# Reshaping a nanobody against ribosomal protein uL23

An arginine in the first helix of the bacterial large ribosomal subunit protein uL23 stands at one side of our site, next to a strand carrying a leucine, a second arginine and a proline. All structures and binding outcomes here are computational predictions, not measured results.

Target: MEARDVILRPVVTESSMADIDDKRYTFDVDTRATKTQIKSAIEEIFDVKVIKLNVMNVKGHLKRQGRYSGYTKKRRKAIVTLSADSKEIKLFNEE

Starting nanobody: QVQLQESGGGLVQAGGSLRLSCAVSGSSVRFFYMDWYRQAPGKQRELVASLFLERYTKYADSVKGRFTITRDNAKNTVYLQMNSLKPEDTAVYYCHARAVPEDSPDDIYDYWGQGTQVTVSS

Predicted starting complex, target first:
């Protein structure tokens, strides 16, 4: 499984953005991805060193929009912590 | 609705250069991956170049040093500069994007262009 198939998108919320100060980054990942695959993919894509990795499965939840309702897709999220001397991951084009 | 439109393909002699363009329209979405794929007759579609978060690039080994992916945010356009072209580069080239709509941030969508033909003669 290629790294781009493992790492789907960054998760950008108020909570996840606050975690960047502690070198923690959150991503949506492929639901089939293992911890080993996620670690390897992050290190390959961003050229960083991951020292800690937490994963969680997020099942669908009921979503209502007007008279329409349905369940959102099942997702898998990964919280990666980089070593203190690692490069940061740049999530936005700030330059 | 997001649409991707490739242009810049054509016939070129070996050793020549082409620049492919992928214009993105209808974009009220955040794009995370902007990529170029190619498919030669009788072969599977393969990744050629990938641009993640507008700065992290990956290239197929067969094109490293010859091809460059870039993005012009002002024109909402992605480019593939192809130098030192070889007959083996002959294929239909497809633009691809992975994005999240602003009004549905829990959803991830893949968008494909229709493709542009590149033919490299010997």
């Amino acid at each position: 499984m290629e790294a781009r198939d493992v790492i789907l998108r960054p998760v950008v919320t108020e909570s996840s953005m606050a975690d960047i100060d502690d070198k923690r980054y959150t991503f949506d990942v492929d639901t089939r991805a293992t911890k080993t695959q996620i670690k390897s993919a992050i290190e390959e894509i961003f050229d960083v060193k991951v020292i800690k990795l937490n994963v969680m499965n997020v099942k669908g939840h009921l979503k209502r929009q007007g008279r329409y309702s349905g369940y959102t897709k099942k997702r898998r999220k990964a919280i990666v912590t980089l070593s203190a001397d690692s490069k940061e991951i740049k999530l936005f084009n700030e330059e | 609705q997001v649409q991707l439109q490739e242009s810049g393909g054509g016939l070129v002699q070996a050793g020549g250069s082409l620049r492919l363009s992928c214009a993105v329209s209808g974009s009220s979405v955040r794009f995370f991956y902007m990529d170029w794929y190619r498919q030669a007759p009788g072969k599977q579609r393969e990744l050629v170049a990938s641009l993640f978060l507008e700065r992290y690039t990956k290239y197929a080994d067969s094109v490293k040093g010859r091809f460059t992916i870039t993005r012009d945010n002002a024109k909402n356009t992605v480019y593939l500069q192809m130098n030192s072209l070889k007959p083996e580069d002959t294929a239909v080239y497809y633009c691809h994007a992975r994005a999240v709509p602003e009004d549905s941030p829990d959803d991830i969508y893949d968008y494909w262009g229709q493709g542009t033909q590149v033919t490299v003669s010997s």

Numbering is sequential along each chain and follows no antibody scheme. Target R4 starts out surrounded by binder Y33, D35, Y37 and R98. The binder's CDR2 loop lies against target P10, F46 and the tail around K90, while CDR3 reaches target L8 and R9. Each mutant is built on and compared with the current lead, initially this design.

## L to G at position 53, R to W at position 55

If the binder takes on both changes, its engagement will likely be badly impaired. Binder L53 normally rests on target P10, F46 and L91, and binder R55 on target K90. The mutant cannot be placed reliably, so its contacts are unknown.

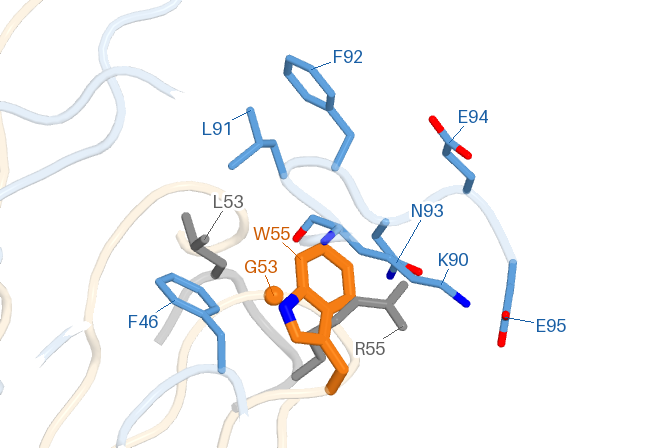
Binder positions 53 (L to G) and 55 (R to W), overlaid on the earlier pose near target F46, K90 and L91, with old side chains gray, new ones orange and target residues blue. These views use one predicted model apiece and draw its polar contacts as dashes; a bond that most other predictions lack is treated as absent in the text.

## F to I at position 32

No real effect on affinity is expected, and the lead stands. Isoleucine covers target R9 and P10 as phenylalanine does, suggesting that a ring is not essential here.

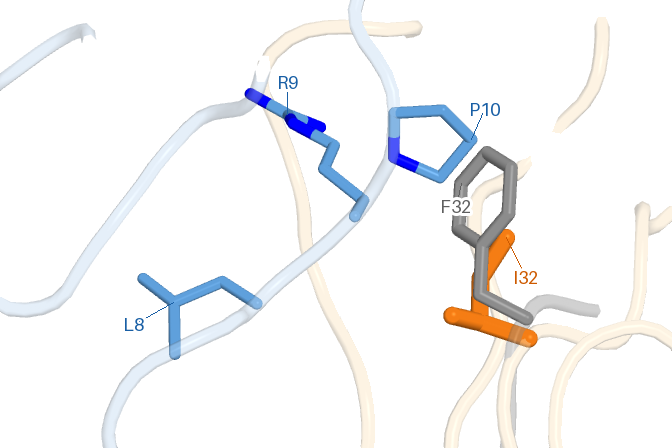
F to I at binder position 32, beside target R9 and P10.

## Y to F at position 33

This change is predicted to hurt binding. The CDR1 ring still touches target R4 but loses target L8 and the hydrogen bond to target I7's backbone. The hydroxyl probably helps seat it.

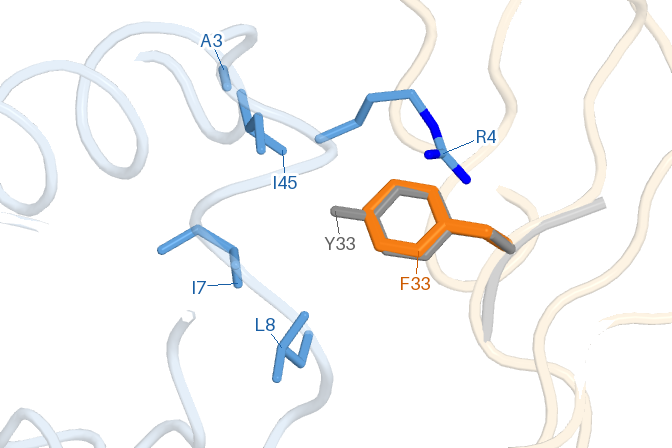
Y to F at binder position 33, near target R4, I7 and L8.

## V to S at position 100

With serine here, engagement will likely be enhanced, and this mutant becomes the current lead. Valine only leans on target R9, whereas serine hydrogen-bonds to it, plausibly a better match for a charged side chain.

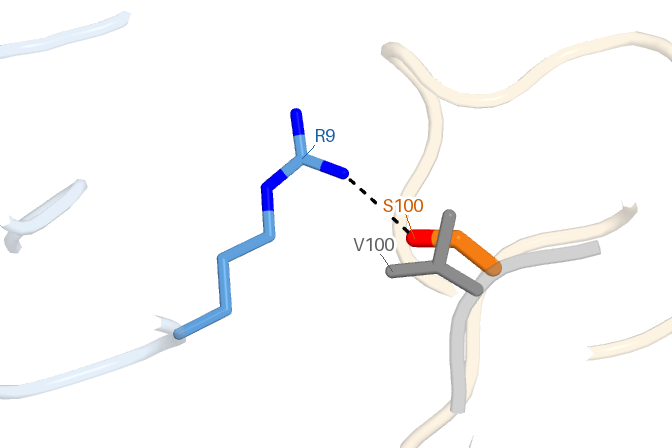
V to S at binder position 100, beside target R9.

## R to M at position 30, Y to K at position 33, S to P at position 100

The predicted effect on affinity is strongly detrimental. Binder position 30 has little contact to lose, but P100 drops the bond to target R9. Binder K33 gives up target I7 and L8 and brings positive charge to target R4. Either could contribute.

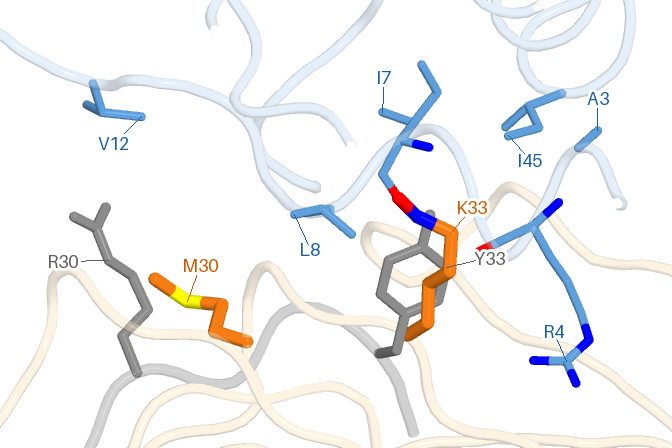
Binder positions 30 (R to M) and 33 (Y to K), with target R4, I7 and V12.

## F to Y at position 32, R to I at position 55

This pair helps binding in the model and is carried forward. Binder Y32 keeps its packing and adds a hydrogen bond to target R9. Binder I55 trades arginine's hydrogen bonds for packing along target K90, F92 and N93, removing a positive charge beside the lysine. Both are chemically sensible, and we cannot divide the credit.

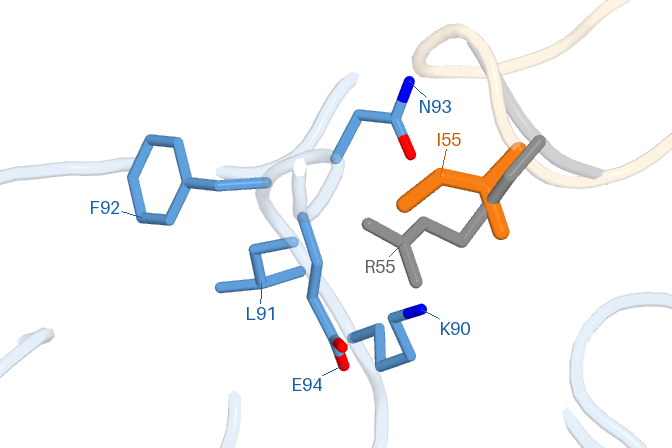
R to I at binder position 55, along target K90, F92 and N93.

## E to G at position 54, D to E at position 107

If the binder takes on these changes, its engagement will likely be preserved, so the lead stays. Both positions only graze the target, before and after.

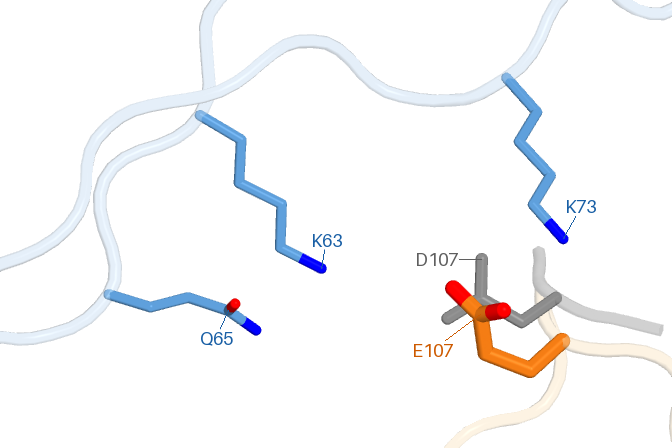
D to E at binder position 107, near target K63 and K73.

## L to P at position 53

The expected effect on affinity is severely detrimental. Leucine fits against target P10 and L91, whereas the proline mutant has no dependable pose. Proline may both shorten that hydrophobic reach and distort CDR2.

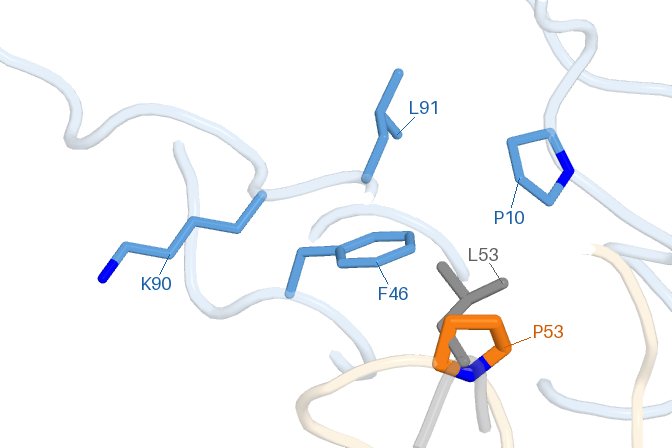
L to P at binder position 53, near target P10, F46 and L91.

## Y to W at position 33, D to E at position 35, I to D at position 55

These changes are predicted to hurt binding. Binder W33 keeps the bond to target I7 but exchanges target L8 for A3 and I45, and binder E35 retains the salt bridge to target R4. Binder D55, however, leaves the tail, and neighboring Y56 loses target F46 and K90. That loosening of CDR2 may explain the decline.

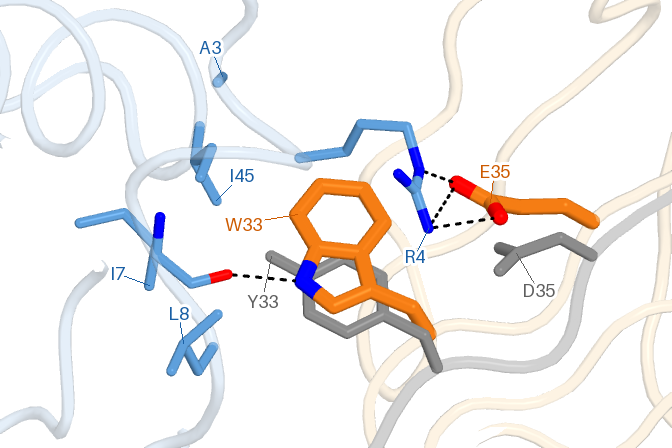
Binder positions 33 (Y to W) and 35 (D to E), around target R4, I7 and I45.

## Y to W at position 33, L to M at position 53, H to D at position 96

With this trio, engagement will likely be greatly impaired. Binder D96 gains a salt bridge to target R4, but binder W33 misses target L8, M53 misses target L91, and I55 loses target F92 and N93. The extra charge pair apparently cannot compensate.

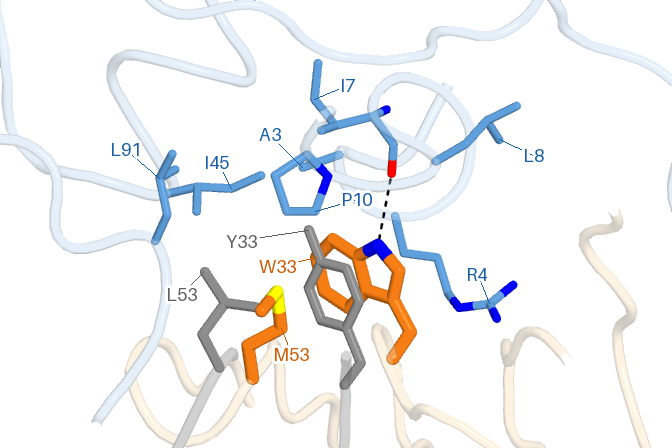
Binder positions 33 (Y to W) and 53 (L to M), with target R4, P10 and L91.

## Y to V at position 33, R to I at position 98

The computed effect on affinity is strongly detrimental, and no trustworthy pose emerges. Binder Y33 and R98 bond to the target backbone at I7 and R4, respectively. Neither replacement side chain can do that.

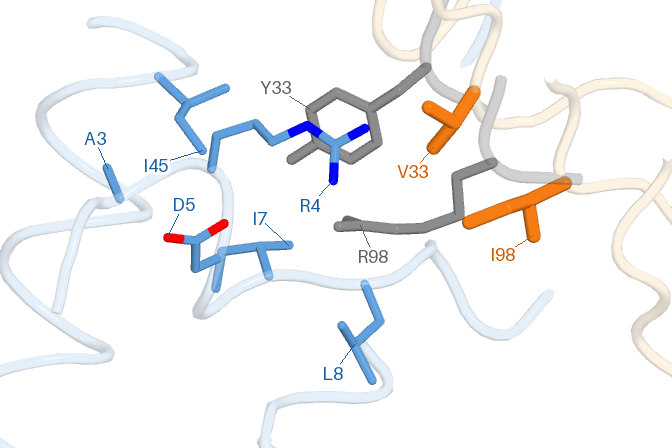
Binder positions 33 (Y to V) and 98 (R to I), with target R4, I7 and L8.

## Y to Q at position 32, S to W at position 50

This pair hurts binding in the model. Binder Q32 still touches target R9 but loses the hydrogen bond and target P10. Binder W50 reaches target I45, where serine only brushes R4. The pose shifts, perhaps to accommodate that bulk.

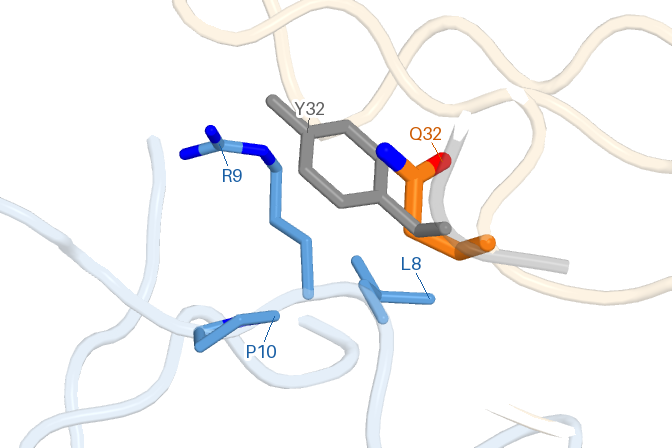
Y to Q at binder position 32, beside target R9 and P10.

## I to Y at position 55, R to V at position 98

If the binder takes on both, its engagement will likely be impaired. Binder Y55 keeps the tail packing and adds bonds to the backbone of target F92 and N93. But binder V98 loses arginine's hold on target R4 and L8, and in the shifted pose binder Y37 also releases R4. I suspect these losses dominate.

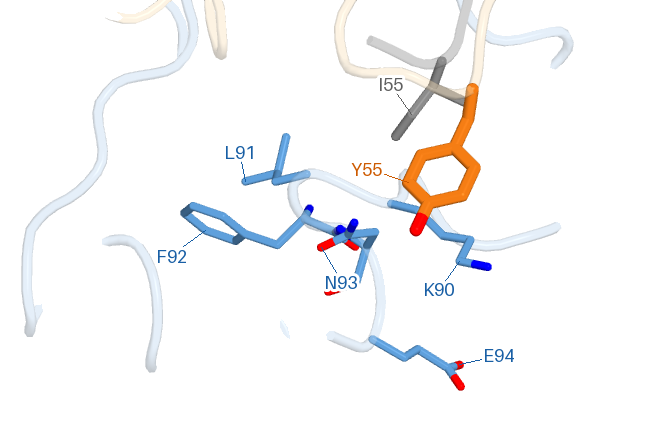
I to Y at binder position 55, along target K90, F92 and N93.

## Y to V at position 32

The predicted effect on affinity is sharply detrimental. Valine touches target R9 without hydrogen-bonding and misses target P10, while binder P105 and I108 also lose R9. Since isoleucine reaches P10 and is tolerated in the starting design, valine may simply be too short.

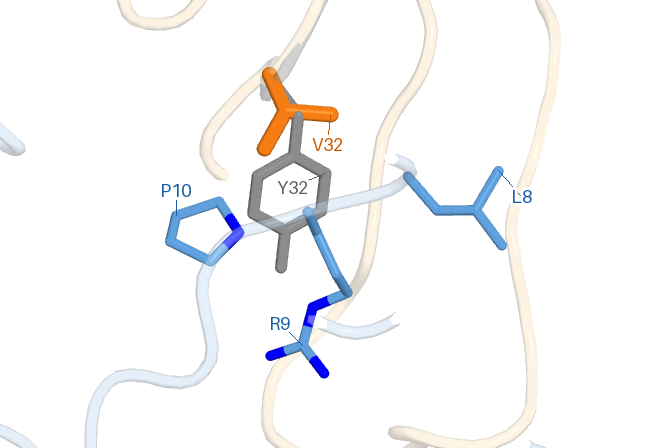
Y to V at binder position 32, beside target R9 and P10.

## Y to W at position 33, L to I at position 53, P to L at position 105

These changes are expected to hurt binding badly. Binder I53 packs against target P10, F46 and L91, but binder W33 again lacks target L8. Binder L105 abandons a backbone bond to target R9 for target Q65, G70 and T72. The pose moves, and the contacts single out no cause.

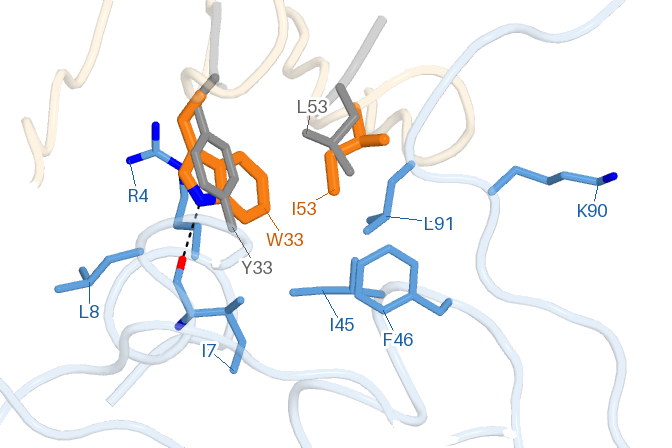
Binder positions 33 (Y to W) and 53 (L to I), with target R4, F46 and L91.

## E to G at position 54, K to M at position 58, E to Y at position 102

With these changes, engagement will likely be enhanced, and the mutant becomes the current lead. Binder G54 makes no lasting contact, and M58 surrenders lysine's salt bridges to target E2 and E44. Binder position 102, previously unengaged, now sets a ring against target L8, D28, V29, T31 and R75, with hydrogen bonds to the backbone of V29, T31 and R76.

That tyrosine is the likeliest source of the gain, though it is never tested alone. The pose also shifts, bringing binder F31 onto target R9 and P10 as binder Y32 loses its packing on R9.

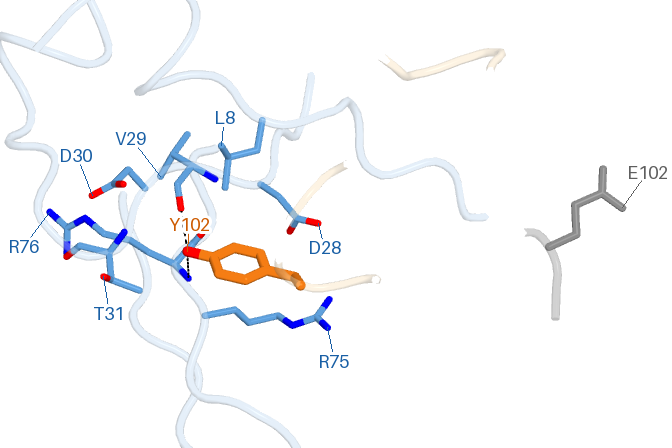
E to Y at binder position 102, among target L8, V29, T31 and R75, with the old binder overlaid on the new pose.

## D to Y at position 35

The modelled effect on affinity is severely detrimental, with no reliable placement. Tyrosine removes the salt bridge to target R4 and probably crowds the space around it.

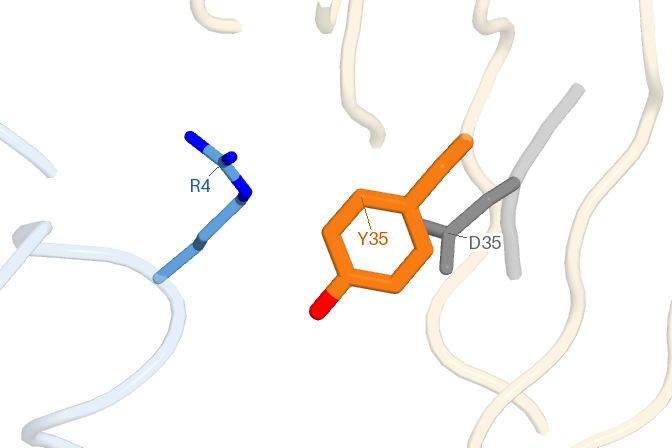
D to Y at binder position 35, beside target R4.

## What this target wants

The best design carries Y32, G54, I55, M58, S100 and Y102. It is predicted to bind far better than the starting nanobody, with a confidently modelled interface.

Final nanobody: QVQLQESGGGLVQAGGSLRLSCAVSGSSVRFYYMDWYRQAPGKQRELVASLFLGIYTMYADSVKGRFTITRDNAKNTVYLQMNSLKPEDTAVYYCHARASPYDSPDDIYDYWGQGTQVTVSS

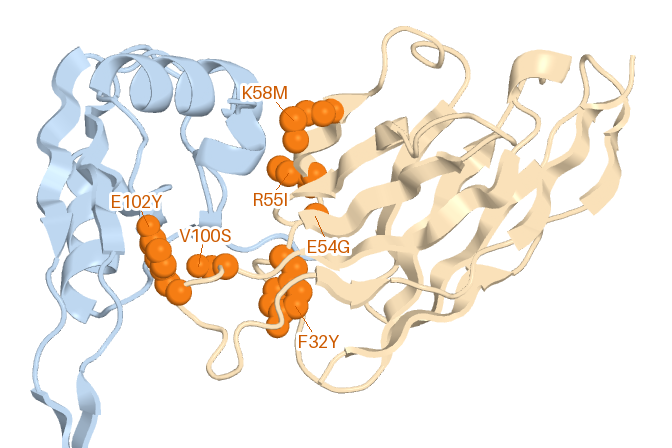
The final complex, target pale blue and binder pale orange, with side chains that differ from the start as orange spheres.

Around target R4 and I7, the predictions favor an acid at binder position 35, tyrosine's hydroxyl at 33, and the hydrogen bonds of binder Y37 and R98. Against target P10, F46 and the tail, they favor leucine at binder position 53 and an uncharged packing side chain at 55, flanked by binder F52 and Y56. Near target R9 they favor serine at binder position 100 and a sizeable residue at 32, although binder F31 supplies the CDR1 packing in the final pose. Tyrosine at binder position 102 appears to suit the patch between target L8, V29 and R75, offering both a ring and hydrogen bonding.

The clearest changes to avoid in the binder, each predicted harmful alone, are valine at 32, phenylalanine at 33, tyrosine at 35 and proline at 53. Replacing binder R98 or putting an acid at 55 also looks unfavorable, though that evidence comes only from combined changes.